Mutating an antibody Fv against a DUF1819 protein

The target was a putative inner membrane protein (DUF1819) from Eubacteriales, possibly one domain of it: MEYSAGMVKCSFWFPEFRKVIQHLNAGKKLTEIKEKNKNENIFAAPTQARASQIFNAVARRAKSLDQSFYLLFEQSDVTMQKIITLIAIMATDRLFFDFIYEVYREKLILGSDELTDRDLRIFFKDKQLQSKKVAKWRDYTLKRLGTCYKTLLMEAGITDRSTGNRKLLKPILDKSLEDCLRANGMEIMIHALTGVR

The starting Fv had these heavy and light variable domains: VH: QVQLQQSGAEVKKPGESLKISCKGSGYSLTNYYVGWVRQMPGKGLEWMGIIEVKKSETRYSPSFQGQVTISADKSISTAYMQWSSLKASDTAMYYCARILTVATDDPDSDYAYYALIWGQGTMVTVSS VL: DIQMTQSPSTLSASVGDRVTITCRASQSIDDALAWYQQKPGKAPKLLIYQADILQSGVPSRFSGSESGTEFTLTISSLQPDDFATYYCQQSYNGRSTFGQGTKLEIK

Co-folded model of the target and the binder:
């Protein structure tokens, strides 16, 4: 998976992800849900193009997870449902995953209690040095991407809602979620979100 | 650490039966699929089939249908592969794998299946 | 059955090189494709599934892409640990077929 700035066009889309998981657990195939979205605009999107964009992103997130997560999701409270949503986003966007693993996780390990705009600038500068693709992105794109990353963390509930520096809110993962992640070779997600070396 | 433990290497003669096993360690296989992959000496990988452990529902690749039996005992978190009459051409490494089962856009199947966690392999040698 | 034609069968490269390996499906398989790495005497390891989703713990120098029925595994900067045999696998229509494999050797 190559680095992408595509997250600037995406949102957390929690209610939409929940609806897709509900349909999958009800026995519907993704092709049926896609057709339902075309006919009924199940996300209440303002345009058909936006409705399709949302479905494609949310379906890709669902396709990153083993089917055991679909039942777990419905059995979980809203806090854990948002964490599972975040994990699916991390699984489908490598640059965002690297941000969580290299920045968020490191702050938890070091006992820092804030995420700053400087943290984002350093992260993107380091990625520009490591990747010719990222090196070509404009400062405007990087600033937008940083804003998107902060919004995703807030929507997942792992930072507060401050407009400046944001406090880290370390998630406490349900044992059932940790077990599911380990059973699916995704233990690195536990490390990323809880600050484990 | 979740792992798959396979039964030990086997040396057999043509015409003999054999049952090899694949057991989940650190978790239960009951809610997952298990797949089997053959690798003949010096050759590539060949998908043999999968089983949904909970339901004991098996799907074979066409070239292996009727050649082997895939089964499971969910009470002990174990999948099996069995031959009723071995041939020399059955000489190979046999891997089991815990299957990553993800939703798909395919109208003819609910899932795509990938081999996520692999057992260490069971070498089966069949010779006179 | 869906045939997976993998190329090249053998590839020689140096540490630091960008390497690409290709699989072509005999028909459309959507994104139902995985890549595996196998070292001698070891079980295979899943690298990529759904054409371009990186399995957890796999280094970011590995990436997958698709164009029609052609799928590509790329290693952006080859490391010593990457010398192995690589296999693609399709999982369309609930059936699975491996490619023939590509042996990646040190030059």
């Amino acid at each position: 998976m190559e680095y992408s700035a595509g997250m600037v066009k995406c949102s957390f889309w929690f209610p939409e992800f929940r609806k897709v998981i509900q349909h999958l657990n009800a026995g519907k195939k993704l092709t049926e849900i896609k057709e339902k979205n075309k006919n009924e605009n199940i996300f209440a999107a303002p345009t058909q193009a936006r409705a399709s964009q949302i479905f494609n992103a949310v379906a890709r997130r669902a396709k990153s997870l083993d089917q055991s997560f679909y039942l777990l999701f419905e059995q979980s409270d809203v806090t854990m449902q948002k964490i599972i949503t975040l994990i699916a986003i991390m699984a489908t966007d490598r640059l965002f995953f690297d941000f969580i693993y290299e920045v968020y996780r490191e702050k938890l390990i070091l006992g820092s209690d804030e995420l700053t705009d400087r943290d984002l600038r350093i992260f993107f500068k380091d990625k520009q040095l490591q990747s010719k693709k990222v090196a070509k992105w404009r400062d405007y794109t990087l600033k937008r991407l940083g804003t998107c990353y902060k919004t995703l963390l807030m929507e997942a509930g792992i930072t507060d809602r401050s407009t400046g520096n944001r406090k880290l809110l370390k998630p406490i993962l349900d044992k059932s979620l940790e077990d599911c992640l380990r059973a699916n070779g995704m233990e690195i997600m536990i490390h990323a979100l809880t600050g484990v070396r | 650490q979740v792992q798959l433990q396979q039964s030990g290497a086997e040396v057999k003669k043509p015409g003999e039966s054999l049952k090899i096993s694949c057991k989940g360690s650190g978790y239960s296989l009951t809610n997952y699929y298990v797949g089997w992959v053959r690798q003949m000496p010096g050759k590539g990988l060949e998908w043999m089939g999968i089983i949904e452990v909970k339901k004991s529902e098996t799907r074979y690749s066409p070239s292996f249908q009727g050649q082997v039996t895939i089964s499971a005992d969910k009470s002990i978190s174990t999948a099996y592969m069995q031959w009723s009459s071995l041939k020399a051409s059955d000489t190979a490494m046999y891997y089991c794998a815990r299957i990553l089962t993800v939703a798909t856009d395919d109208p003819d199947s609910d899932y795509a299946y990938y081999a996520l966690i692999w057992g260490q392999g069971t070498m089966v040698t069949v010779s006179s | 059955d869906i045939q997976m034609t993998q190329s090249p069968s053998t590839l020689s490269a140096s540490v630091g090189d960008r390497v690409t390996i290709t699989c072509r499906a005999s028909q459309s398989i959507d994104d139902a494709l995985a890549w595996y790495q196998q070292k001698p005497g070891k079980a295979p390891k899943l690298l990529i599934y759904q054409a371009d989703i990186l399995q957890s713990g796999v280094p970011s120098r590995f990436s997958g892409s698709e164009s029609g029925t052609e799928f590509t595994l790329t290693i952006s900067s080859l490391q010593p640990d990457d010398f192995a045999t690589y296999y693609c696998q399709q999982s369309y229509n609930g059936r699975s077929t491996f490619g023939q494999g590509t042996k990646l050797e040190i030059k």

The site centred on target residues R60 to Y70, where two helical stretches flank a short loop at L65 and D66. Heavy CDR-H3 lay along this segment and reached the target's L24, K29, L30, A183 and N184, while the light chain met its M1, R60, K63, S64 and R94.

Antibody residues are labelled heavy or light and numbered sequentially along each chain; unlabelled residues belong to the target. All structures and binding effects here were computed, and none was measured. Each candidate was built on the incumbent, the best design up to that point, and compared with it.

1. Heavy T104->P was predicted to be strongly deleterious. This CDR-H3 threonine had only grazed L30, yet with proline the Fv could no longer be placed reliably on the target. Proline removes the backbone NH and restricts the chain's angles, so it may have distorted the loop next to heavy A103, which sat against L24, L30 and Y70. The starting design remained the incumbent.

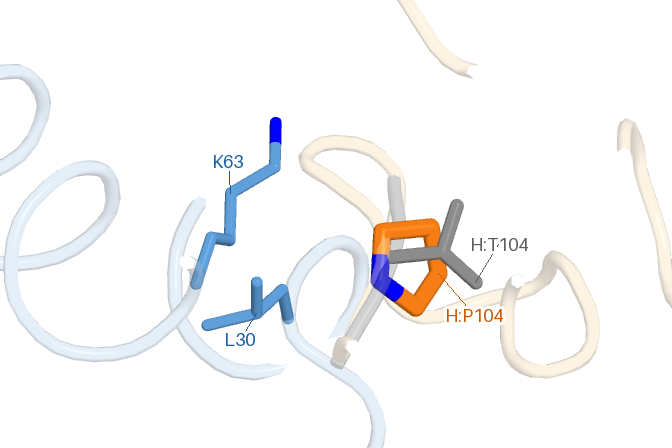
Heavy T104->P near target L30 and K63, overlaid on the earlier pose, with the old side chain gray, the new one orange and target residues blue. Only one of the repeated predictions is pictured each time, with dashes for its possible hydrogen bonds; the text counts only contacts that most of the models share.

2. With light D52->L, computed binding went down sharply. The aspartate, in CDR-L2, had formed a salt bridge with R60, and the variant had no dependable binding mode. Leucine is similar in size but cannot pair with a guanidinium group, so the lost charge was the likely cause. The aspartate stayed.

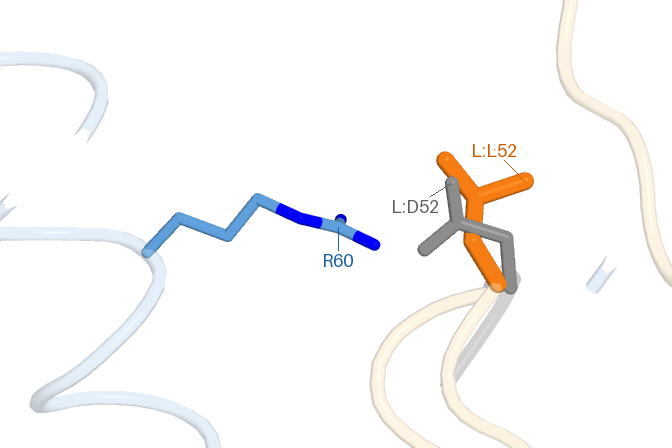
Light D52->L beside target R60, overlaid on the earlier pose.

3. Heavy V102->L together with light I53->L badly underperformed in silico. The CDR-H3 valine had rested against K63, and the CDR-L2 isoleucine against M1 and S64. No trustworthy complex emerged with the leucines. Both mutations kept hydrophobic character but moved the branch point away from the backbone, which hinted that shape mattered. Either could have been responsible, and neither was kept.

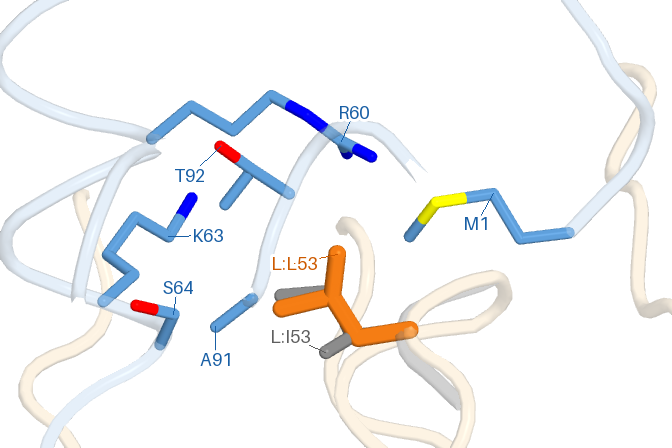
Light I53->L among target M1, R60, K63, S64, A91 and T92, overlaid on the earlier pose.

4. Heavy T101->A plus heavy D110->T, both in CDR-H3, was expected to enhance affinity. Alanine gave up the threonine's packing against Q67 but preserved the backbone hydrogen bonds to D66 and Q67. Heavy D110 had leaned on K29, which the new threonine hardly reached. Elsewhere, heavy Y33 came against Q67 and heavy P107 against T31, while light V58 and light S60 let go of R94. The Fv may have settled a little differently, but the credit could not be divided between the mutations. This candidate became the incumbent.

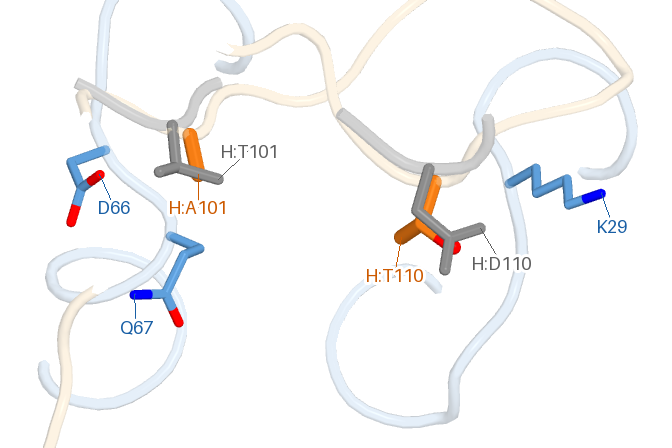
Heavy T101->A and heavy D110->T with target K29, D66 and Q67.

5. The modelled interface improved with heavy T104->S. Like threonine, serine only brushed L30. Beyond this position, light D30 gained a salt bridge to K63 and heavy P107 lost its contact with T31. Read alongside the proline result, this suggested that the loop benefited from conformational freedom here, which an unbranched side chain allows. The serine was carried forward.

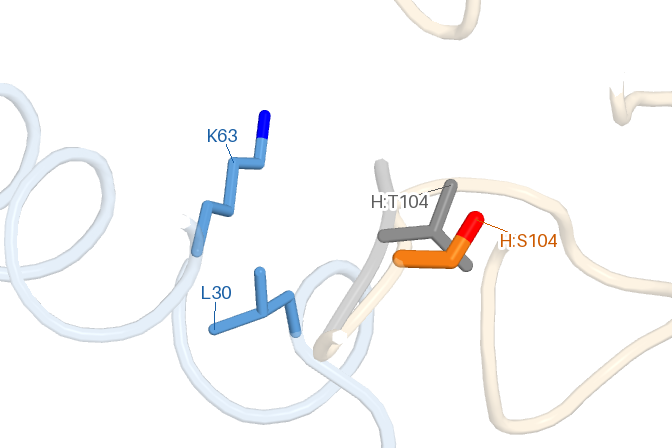
Heavy T104->S near target L30 and K63.

6. Heavy A112->T was expected to reduce affinity greatly. Neither residue at this CDR-H3 position made a lasting contact with the target. The light D30 salt bridge to K63 disappeared, while light Q50 met K63 and heavy P107 met T31. These shifts did not explain so large a drop. Possibly the bulkier, branched threonine disturbed the loop's own packing. Alanine was retained.

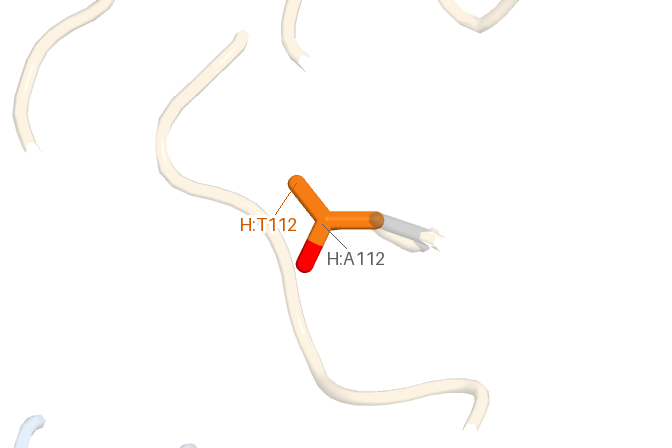
Heavy A112->T, with no target residue close enough to be drawn.

7. The reversion heavy A101->T was predicted to be neutral. Threonine again packed against Q67, and the backbone bonds to D66 and Q67 persisted. Heavy D105 added packing on K63 and heavy P107 on T31, while light D30 lost its salt bridge. This pointed toward heavy D110->T as the useful half of candidate 4, although that mutation was never tested alone. The incumbent kept its alanine.

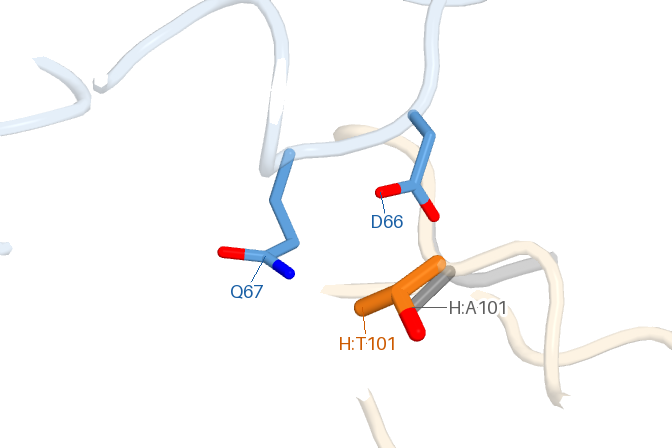
Heavy A101->T beside target D66 and Q67.

8. Computed binding held roughly level with heavy A101->V and heavy P107->S. Valine added contact with Q67 and kept the backbone bonds, and serine hydrogen-bonded to K29 through its backbone just as proline had. The heavy N31 bond to Q67 and the light D30 salt bridge were lost. Both mutated positions seemed to work mainly through the main chain, which would account for their tolerance. Neither mutation was adopted.

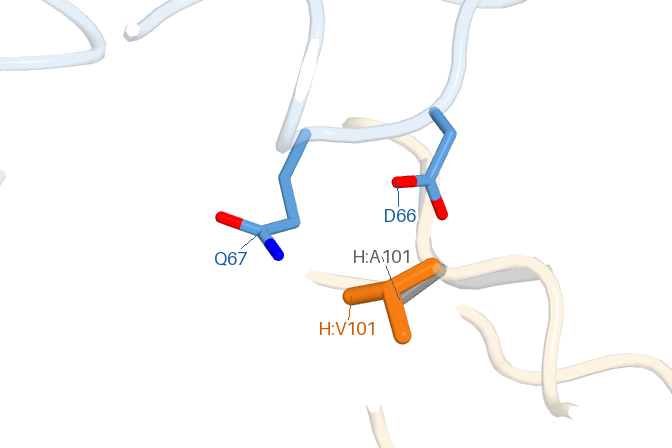
Heavy A101->V beside target D66 and Q67.

9. With light S56->R, the modelled interface deteriorated. This CDR-L2 serine had skimmed G185, M186 and I188. Arginine hydrogen-bonded to the G185 backbone, and heavy N31 picked up L71. However, heavy P107 lost its bond to K29, light Y49 its bond to S64, and light D30 its salt bridge to K63. Accommodating the long side chain may have shifted the Fv, costing more than the new bond supplied. The serine stayed.

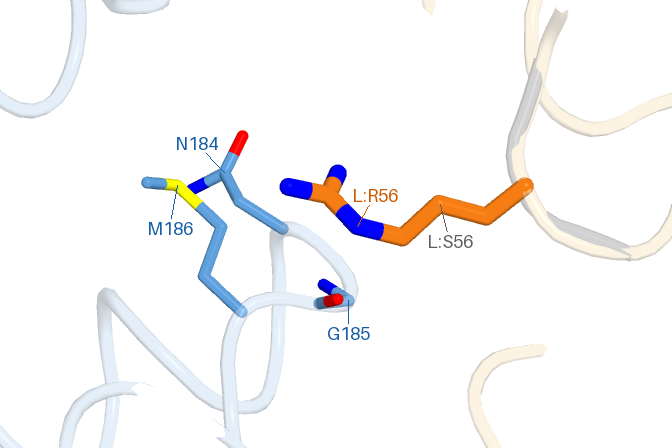
Light S56->R near target N184, G185 and M186, with the old binder overlaid on the new pose.

10. Heavy R98->L combined with heavy L100->H was predicted to be severely deleterious. In the incumbent's CDR-H3, the arginine had hydrogen-bonded to N184 and the A183 backbone, and the leucine had lain against D66. The variant's placement was too uncertain to read contacts from. A leucine side chain cannot replace the arginine's hydrogen bonds, but the polar histidine might also have contributed. Both mutations were dropped.

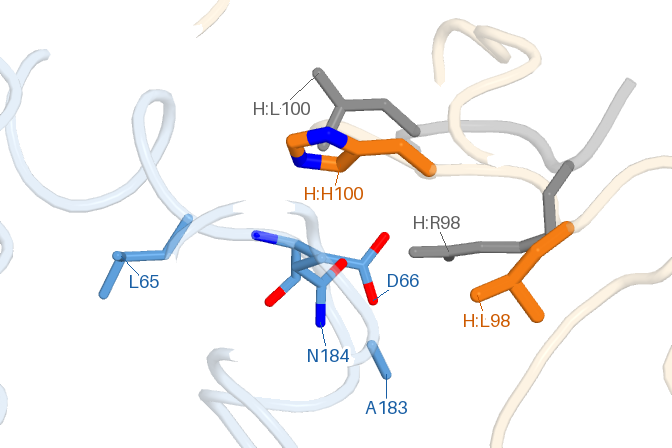
Heavy R98->L and heavy L100->H with target L65, D66, A183 and N184.

11. Heavy D108->N outperformed the incumbent in silico. Both side chains sat at the fringe of K29, and the contacts offered no explanation. Asparagine keeps the shape of aspartate without its charge, so it may have eased repulsion within an acidic CDR-H3. This candidate took over as the incumbent.

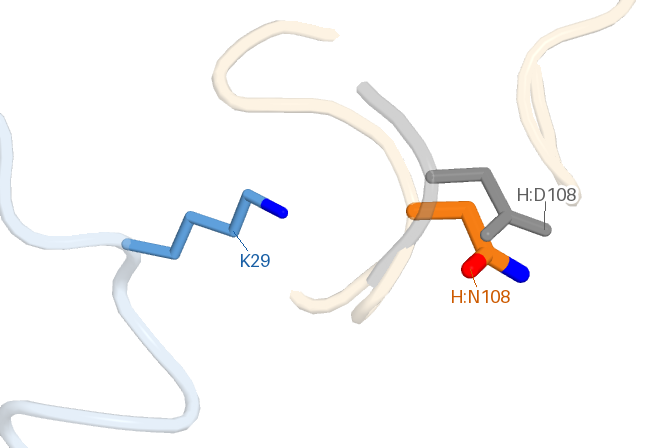
Heavy D108->N near target K29.

12. Heavy L100->F left predicted affinity essentially unchanged. The ring kept the leucine's contact with D66 and extended to N184, while heavy V102 gained contact with L65. There was evidently room for a larger hydrophobic group, but filling it brought no clear benefit. Leucine was kept.

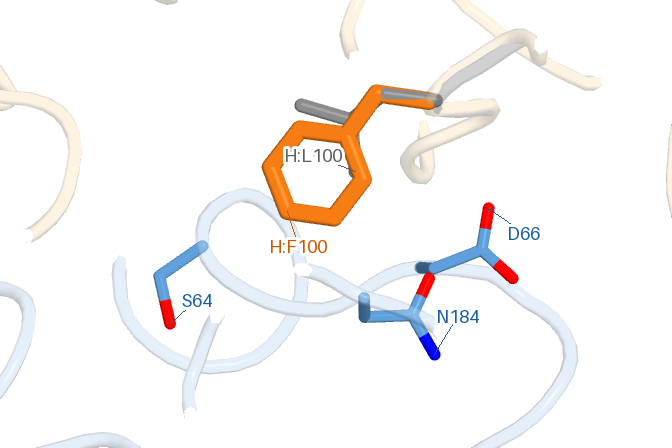
Heavy L100->F among target S64, D66 and N184.

13. Light D31->H performed about as well as the incumbent in silico. The CDR-L1 aspartate had formed a salt bridge with K63, whereas histidine made only glancing contact. Heavy D105 and light D30 still paired with that lysine, which probably made this acid dispensable. The incumbent stood.

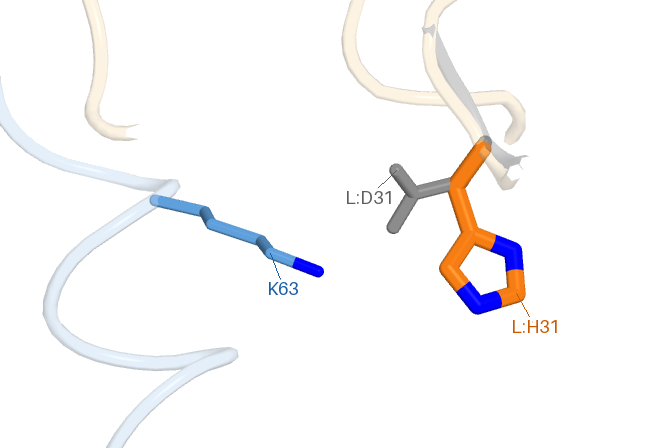
Light D31->H beside target K63.

14. For light D31->E, the predicted effect was neutral. The longer glutamate kept the salt bridge and also packed along K63, but light D30 lost its own pairing. The neighbouring acids appeared able to stand in for each other. The mutation was not taken up.

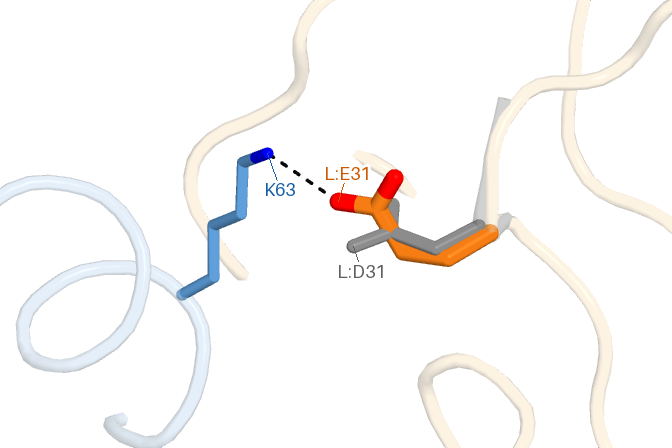
Light D31->E beside target K63.

The best design overall was candidate 11, carrying heavy T101->A, T104->S, D108->N and D110->T with an unchanged light chain. Its computed binding was far better than that of the start, and its interface was modelled with confidence: VH: QVQLQQSGAEVKKPGESLKISCKGSGYSLTNYYVGWVRQMPGKGLEWMGIIEVKKSETRYSPSFQGQVTISADKSISTAYMQWSSLKASDTAMYYCARILAVASDDPNSTYAYYALIWGQGTMVTVSS VL: DIQMTQSPSTLSASVGDRVTITCRASQSIDDALAWYQQKPGKAPKLLIYQADILQSGVPSRFSGSESGTEFTLTISSLQPDDFATYYCQQSYNGRSTFGQGTKLEIK

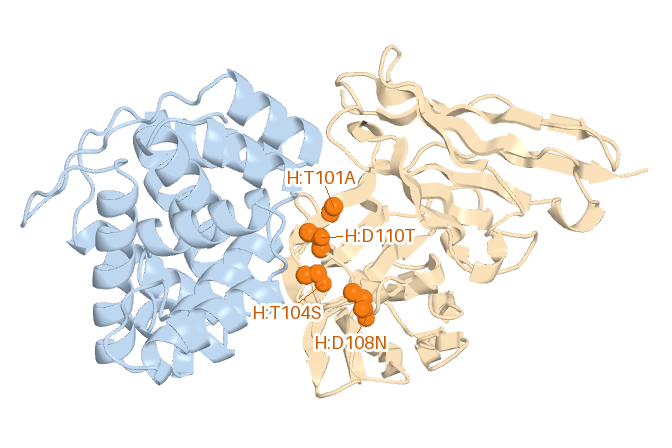
The final complex, with the target pale blue, the binder pale orange and the side chains that differ from the start shown as orange spheres.

For this target, the predictions favored a CDR-H3 whose backbone bonded to K29, D66, Q67 and Y70, with a small heavy A103 against L24, L30 and Y70. Alanine or threonine served at heavy 101, as did valine in a paired change, and leucine or phenylalanine served at heavy 100. The best model also had serine at heavy 104, alanine at heavy 112, and uncharged polar residues at heavy 108 and 110.

The target's basic residues were best met by acids: light D52 for R60, and a cluster of heavy D105, light D30 and light D31 for K63, of which light D31 was replaceable. Heavy R98, which donated hydrogen bonds to A183 and N184, looked worth preserving along with the branched heavy V102 and light I53, though each was changed only as part of a pair. The predictions argued against proline at heavy 104, threonine at heavy 112, leucine at light 52 and arginine at light 56.